Q: The target is a bacterial cupin domain-containing protein, with this sequence: MQFISLKDLREKELVPGFKVRFVHSDNMTLAYWTIKGNSSLPGHSHLHEQVVNIIEGEFELTIDGEVRILKGGEVAVIPPHVTHSGRSVTDCSIIDVFYPIREDYL

The starting minibinder is: NRRRLTMRERRELYRRLNALMEEDGRDPSDMMVAVFLAYMKNGGSEEAAREAMRAFRGEFTPEMQEVLDALLAQ

This is the structural model for those sequences.
């Protein structure tokens, strides 16, 4: 089945303030984040390449020690194994793309 | 040396684990959240992720433990 409506997907709060819905293809995982302002995601790394797309709001993203505040229309590419962390300045809507599939989110 | 699992094999093991949890009346997403929180609190490294999964082994049925052990054996 290849047609998906996000409203039909279960929403999960992975850490305080970070709510997410997942779409898994054969090769990729997409994470649709709804993030409450002034919420933090601690430093972490994973084998997956990640593309962070800010749809709405202001999100402070730290990648390998370099800090940027990103807003709607801005994109970050996080290479595999690179440590990153984040903090929402405002309420945010963010889409993450992972390759390969995040099997730990299945 | 034990052969590393492919991403397809890991995906199948995670799906198996989730199915076993549902058969046992558990919501797999609750476990995912708990493991993720532990991983983030323990430094967020790839090693911390494996340790977080390992820490939940005792809450699993024997069948779930076998699947978890296969996932962690790489």
């Amino acid at each position: 089945m290849q047609f998906i409506s996000l409203k039909d997907l279960r929403e999960k709060e992975l850490v305080p303030g970070f709510k997410v819905r997942f779409v898994h293809s054969d090769n990729m995982t997409l994470a649709y984040w709804t993030i409450k302002g002034n919420s933090s995601l601690p430093g972490h790394s994973h084998l997956h390449e990640q593309v962070v797309n800010i749809i709405e709001g202001e999100f402070e993203l730290t990648i390998d020690g370099e800090v940027r505040i990103l807003k709607g229309g801005e994109v970050a590419v996080i290479p595999p194994h690179v440590t990153h962390s984040g903090r929402s300045v405002t309420d945010c809507s963010i889409i993450d793309v992972f390759y390969p599939i995040r099997e730990d989110y299945l | 040396n034990r052969r590393r699992l492919t991403m397809r094999e890991r995906r199948e093991l995670y799906r198996r684990l989730n199915a076993l949890m549902e058969e046992d009346g558990r919501d797999p997403s609750d476990m995912m959240v708990a493991v993720f929180l532990a991983y983030m609190k323990n430094g967020g490294s790839e090693e911390a992720a494996r340790e977080a999964m390992r820490a939940f082994r005792g809450e699993f049925t024997p069948e779930m433990q076998e699947v978890l052990d296969a996932l962690l054996a790489q």

A: Every structure and outcome here is a computer model's prediction about the interface, and none is a laboratory measurement.

Q: With S29D, Y39Q and K41Y, would the binder be predicted to hold the target more firmly than the starting design does?

A: Yes, more firmly. In the binder's second helix, Ser29 hydrogen-bonds to target Arg10 and rests against Lys12, whereas negatively charged Asp29 forms salt bridges with both. Gln39 keeps the hydrogen bond that Tyr39 makes to the backbone of target Ser45, and Tyr41 reaches target Pro42, where Lys41 has no lasting contact. The charge pairing plausibly helps, though the three substitutions share the credit. This candidate becomes the template, the best design so far, on which further substitutions are made.

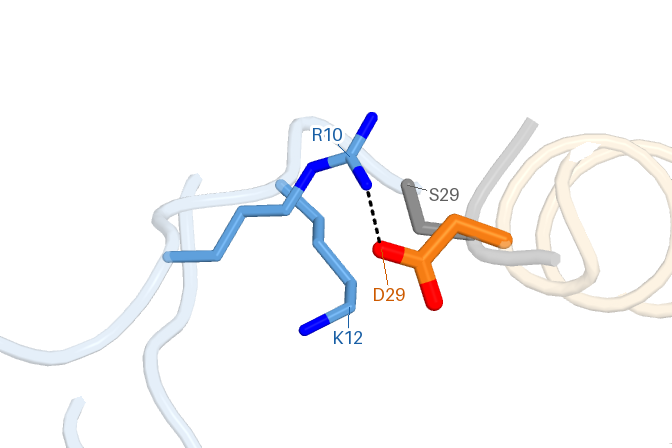
S29D beside target Arg10 and Lys12, with the old side chain gray, the new one orange and target residues blue. Each close-up shows one of several predicted models, with close polar atoms joined by dashes; the discussion ignores those that don't recur across predictions.

Q: True or false: compared with the template, V33I changes predicted binding very little.

A: False; predicted binding improves. Both valine and isoleucine at this second-helix position only graze target Glu13 and Leu14, so the contacts do not explain the gain. Ile33 joins the template.

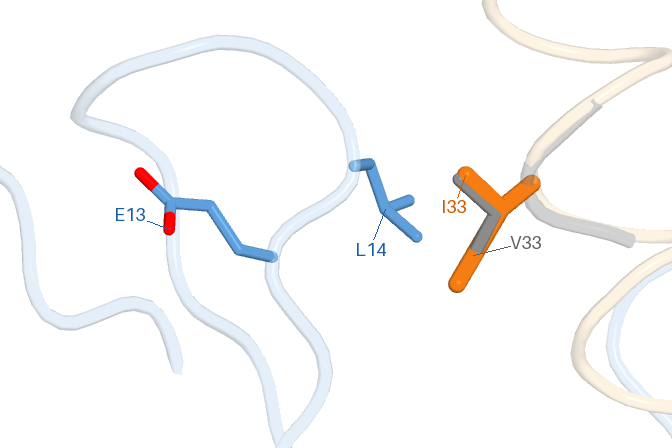
V33I near target Glu13 and Leu14.

Q: Does combining M7F, Y14R and Q39Y sacrifice predicted binding strength?

A: Yes, a great deal, and the model cannot place the binder reliably. In the template's first helix, Met7 lies against target Pro100, and Tyr14 against Glu103 and Asp104. Tyr39 merely restores the starting residue, so suspicion falls on the stiffer Phe7 or the loss of the ring at 14. The template stays.

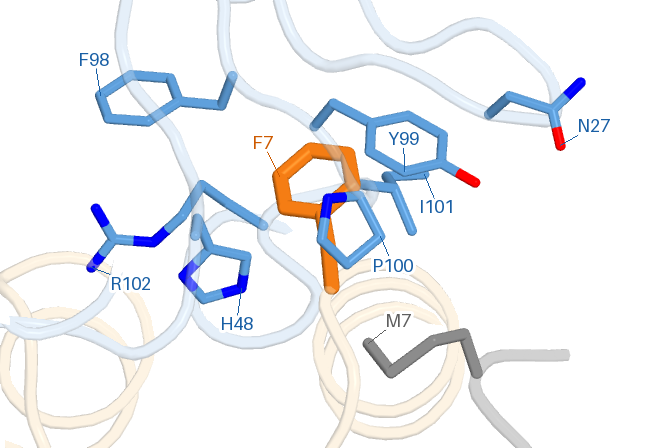
M7F, overlaid on the template's pose, near target Tyr99, Pro100 and Ile101.

Q: Would R11S, Y14N and G44N give a firmer predicted hold?

A: No, a far weaker one, with no dependable pose. In the template, binder Arg11 hydrogen-bonds to the backbone of target Asp26 and lies along Ile101 and Leu106, a span serine is probably too short to cover. The candidate also gives up the Tyr14 ring and changes loop residue Gly44, whose backbone pairs with that of target Ser45. Any of these could be responsible.

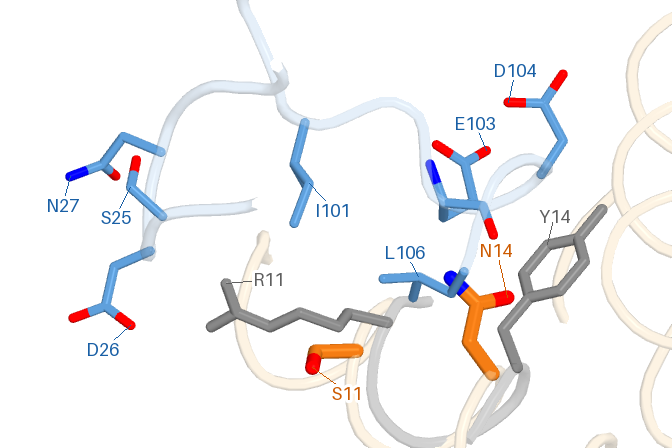
R11S and Y14N, overlaid on the template's pose, near target Asp26, Ile101, Glu103, Asp104 and Leu106.

Q: True or false: G43K makes little difference to predicted binding.

A: False; it deteriorates sharply. The binder's Gly43, in the loop after the second helix, hardly meets the target, and Lys43 only brushes target Ser45. Elsewhere, binder Arg11 gains a salt bridge to target Asp26, but binder Asn18 loses its hydrogen bond to the backbone of target Leu106. Direct contacts explain little; the loop may need a backbone shape that glycine adopts most easily.

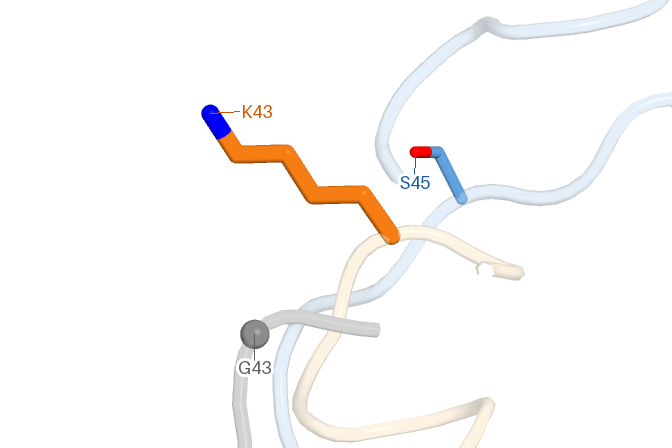
G43K near target Ser45, with the template overlaid on the candidate's pose.

Q: Do M32Y, F36V and E46Q cost predicted strength?

A: Yes, heavily, and the binder shifts. On the second helix, Tyr32 trades the contact of Met32 with target Lys12 for Phe22, His24 and Arg102, while keeping Tyr105. Phe36 covers target Leu14, Val15, Leu41 and Tyr105, but Val36 reaches only Leu14. On the third helix, Gln46 loses the hydrogen bonds of Glu46 to target Ser45 and His81. Lost hydrophobic packing is a likely contributor, though it is not isolated here.

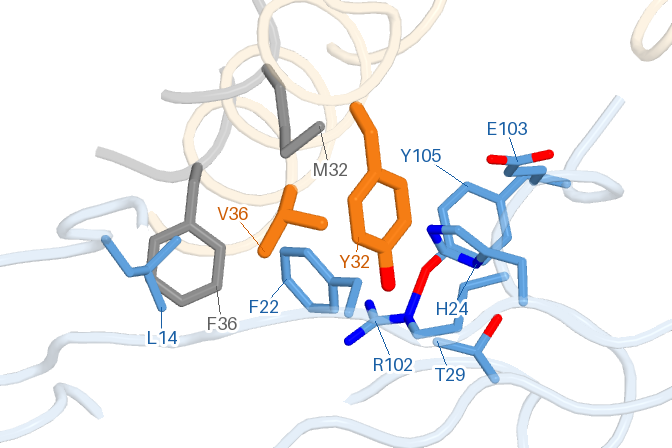
M32Y and F36V among target Leu14, Phe22, His24, Arg102 and Tyr105.

Q: Would the binder be expected to grip more tightly with R10Q, R11H and G44E?

A: No, much less tightly, and no convincing complex emerges. The binder's own Arg10, on its first helix, forms a salt bridge with target Glu103 that neutral glutamine cannot reproduce. Histidine lacks the reach of binder Arg11, and glutamate may constrain the loop at 44. Their separate effects are unknown.

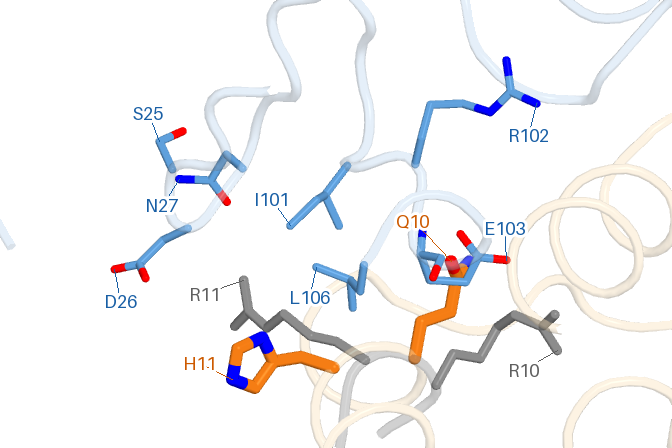
R11H and R10Q, overlaid on the template's pose, near target Asp26, Ile101, Glu103 and Leu106.

Q: True or false: R10W, Y14L and D29G leave predicted binding much as it is.

A: False; it falls steeply, and the binder's placement becomes uncertain. Tryptophan cannot pair with the charge of target Glu103, glycine cannot bridge to target Arg10 and Lys12, and leucine replaces the ring at 14. Removing charge pairs on two helices at once plausibly accounts for much of the loss.

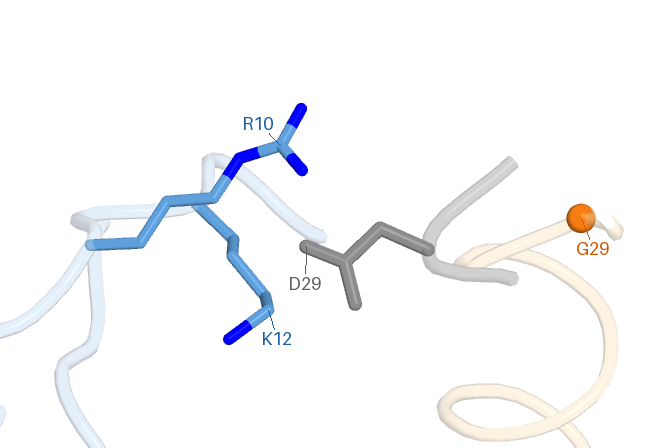
D29G, overlaid on the template's pose, beside target Arg10 and Lys12.

Q: Is predicted strength given up with M7Q, M32R and M40T?

A: Yes, much of it, and the model settles on no trustworthy pose. In the template, Met7 touches target Pro100, Met32 meets Lys12 and Tyr105, and Met40 lies against Leu41, Pro42 and His44. All three replacements are more polar and probably suit these surfaces less well, and Arg32 would bring a positive charge near target Lys12.

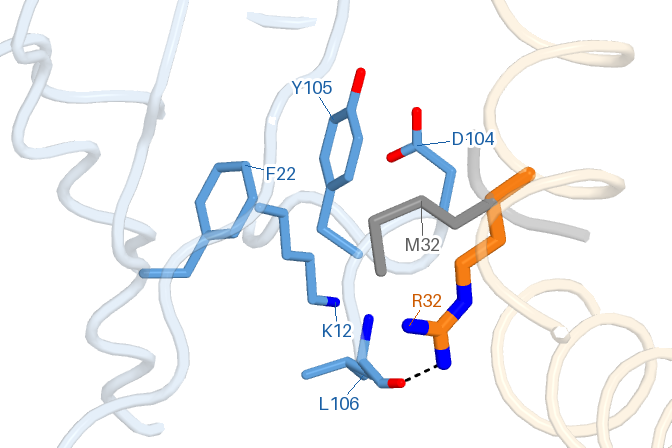
M32R with target Lys12, Phe22, Asp104, Tyr105 and Leu106.

Q: Would D27F and D29A make the modelled hold firmer?

A: No, far looser, with no reliable placement. Binder Asp27, in the loop before the second helix, forms a salt bridge with target Arg10, and Asp29 does so with Arg10 and Lys12. Removing both acids leaves this positive patch without its partners, which probably explains the loss.

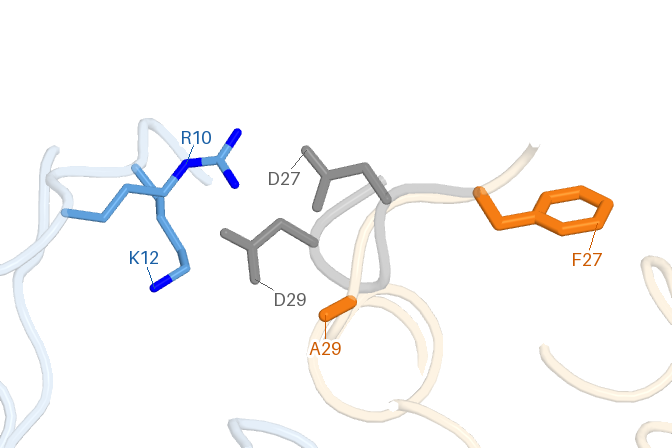
D29A and D27F, overlaid on the template's pose, beside target Arg10 and Lys12.

Q: True or false: F36H barely alters predicted binding.

A: False; it worsens. His36 still meets target Leu14 and Tyr105, but loses the contacts of Phe36 with Val15 and Leu41. Binder Gln39 also loses its hydrogen bond to target Ser45. Together with the earlier valine, this suggests that the site prefers a side chain that is both large and nonpolar.

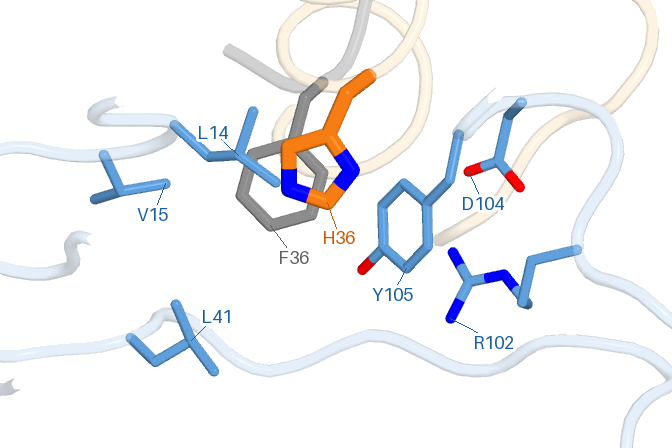
F36H among target Leu14, Val15, Leu41 and Tyr105.

Q: Does M32A sacrifice predicted strength?

A: Yes, a large amount. Met32 sits against target Lys12 and Tyr105, while Ala32 only skims Lys12 and Asp104. The binder shifts, and its Phe36 loses target Val15. Methionine seems to fill a space that helps seat the helix; its flexible, uncharged chain may also fit better than the tyrosine and arginine in earlier combinations.

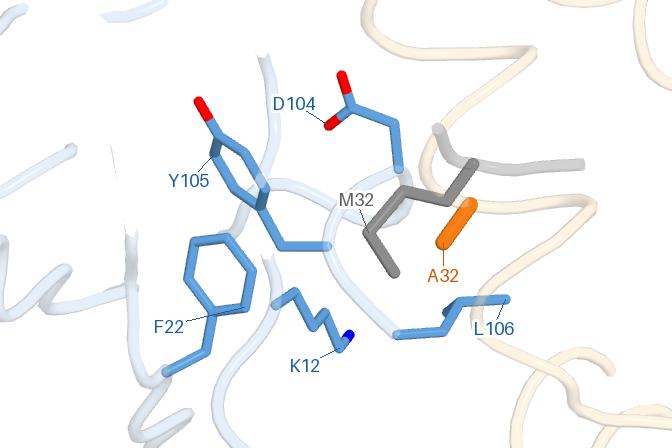
M32A with target Lys12, Phe22, Asp104 and Tyr105.

Q: With Y14V and D29V, would the predicted grip be stronger?

A: No, weaker. Val14 still touches target Glu103 and Asp104, as Tyr14 does. Val29 stays against target Lys12 but loses both salt bridges of Asp29. Binder Asp27 picks up a bridge to Lys12, and binder Arg10 switches from target Glu103 to Asp104. The missing charge at 29 is a plausible cause, although the smaller residue at 14 may contribute.

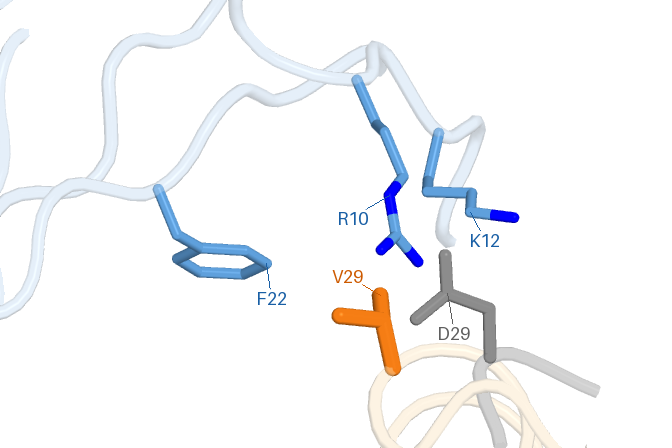
D29V near target Arg10, Lys12 and Phe22.

Q: True or false: M40E has little effect on predicted binding.

A: False; it declines greatly, and the pose moves. Glu40 hydrogen-bonds to target His44 and forms a salt bridge with Arg102, but it abandons the packing of Met40 on Leu41 and Pro42 and approaches the like-charged Asp104. The new polar contacts apparently cannot repay the lost nonpolar contact and the possible repulsion.

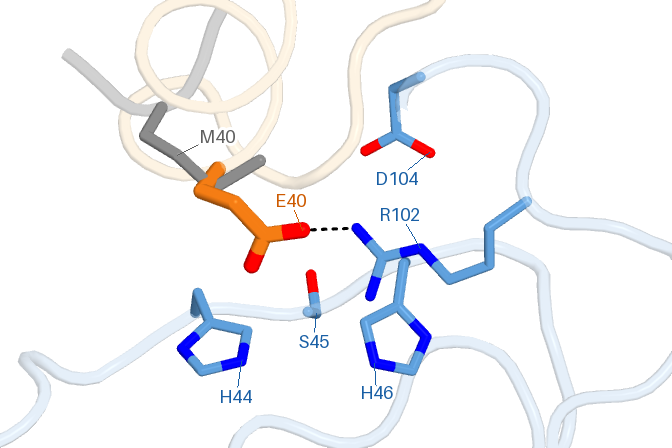
M40E near target His44, Arg102 and Asp104, with the template overlaid on the candidate's pose.

Q: Does N18V give away predicted strength?

A: Yes, it does. Asn18, on the first helix, hydrogen-bonds to the backbone of target Leu106, whereas valine has no polar group and finds no stable contact. The binder shifts, and its Arg10 loses the bridge to target Glu103, although its Arg15 gains one. The asparagine may help position this helix in the template.

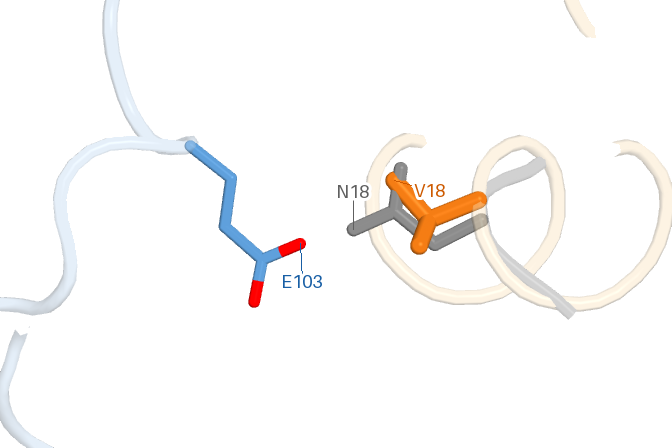
N18V with target Glu103, the template overlaid on the candidate's pose.

Q: Would L37Q and Q39D be predicted to hold the target more firmly?

A: Yes, more firmly. On the second helix, Gln37 exchanges the packing of Leu37 on target Val15 for a hydrogen bond to the backbone of Leu14. Asp39 gives up the hydrogen bond to target Ser45 and forms a salt bridge with Arg102, despite lying near Asp104. Unlike Glu40, it reaches that arginine while leaving the Met40 packing intact, which may explain the difference. Binder Arg11 also gains a bridge to target Asp26. Neither substitution can be credited alone, and both enter the template.

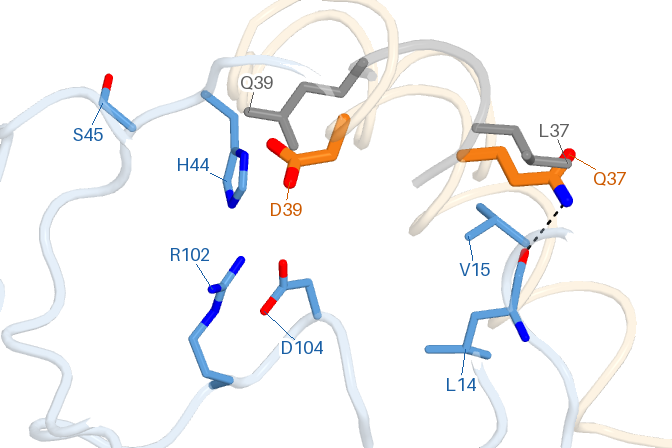
Q39D and L37Q near target Leu14, Val15, Ser45, Arg102 and Asp104.

Q: Which design comes out best overall?

A: That candidate does, with a confidently modelled interface and far better predicted binding than the start. Relative to the starting design it carries S29D, V33I, L37Q, Y39D and K41Y: NRRRLTMRERRELYRRLNALMEEDGRDPDDMMIAVFQADMYNGGSEEAAREAMRAFRGEFTPEMQEVLDALLAQ

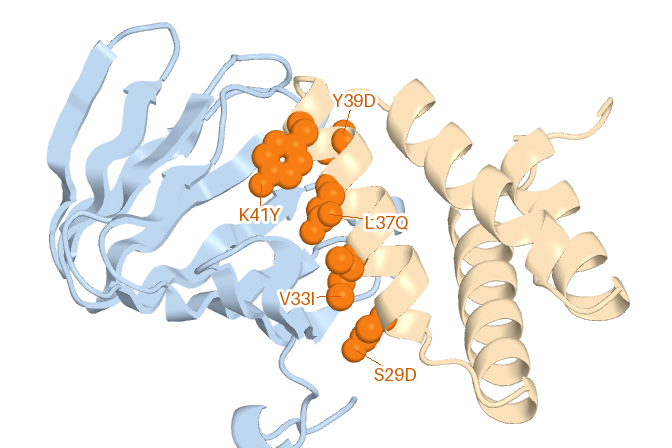
The whole final complex, with the target pale blue, the binder pale orange and side chains that differ from the start as orange spheres.

Q: What does this target want from a binder?

A: The predictions favor a nonpolar center on the binder's second helix: flexible Met32 against target Lys12, Phe22 and Tyr105, large Phe36 against Leu14, Val15, Trp33 and Tyr105, and Met40 against Leu41, Pro42 and His44. Single substitutions support all three.

Around that center they favor complementary charges, on evidence from combined substitutions. Binder Asp27 and Asp29 face the target's Arg10 and Lys12 patch, and binder Asp39 meets Arg102. Binder Arg10 and Arg11 pair with target Glu103 and Asp26. The best design also has Tyr14 and Tyr41 for packing, Gln37 for a backbone hydrogen bond, and Ile33, whose benefit is unexplained.

The predictions argue against shrinking the central side chains or making them polar, even for a new salt bridge, and against stripping away the charge pairs. They also favor keeping the loop glycines, particularly Gly43, and Asn18 over valine, although its hydrogen bond is absent from the final model.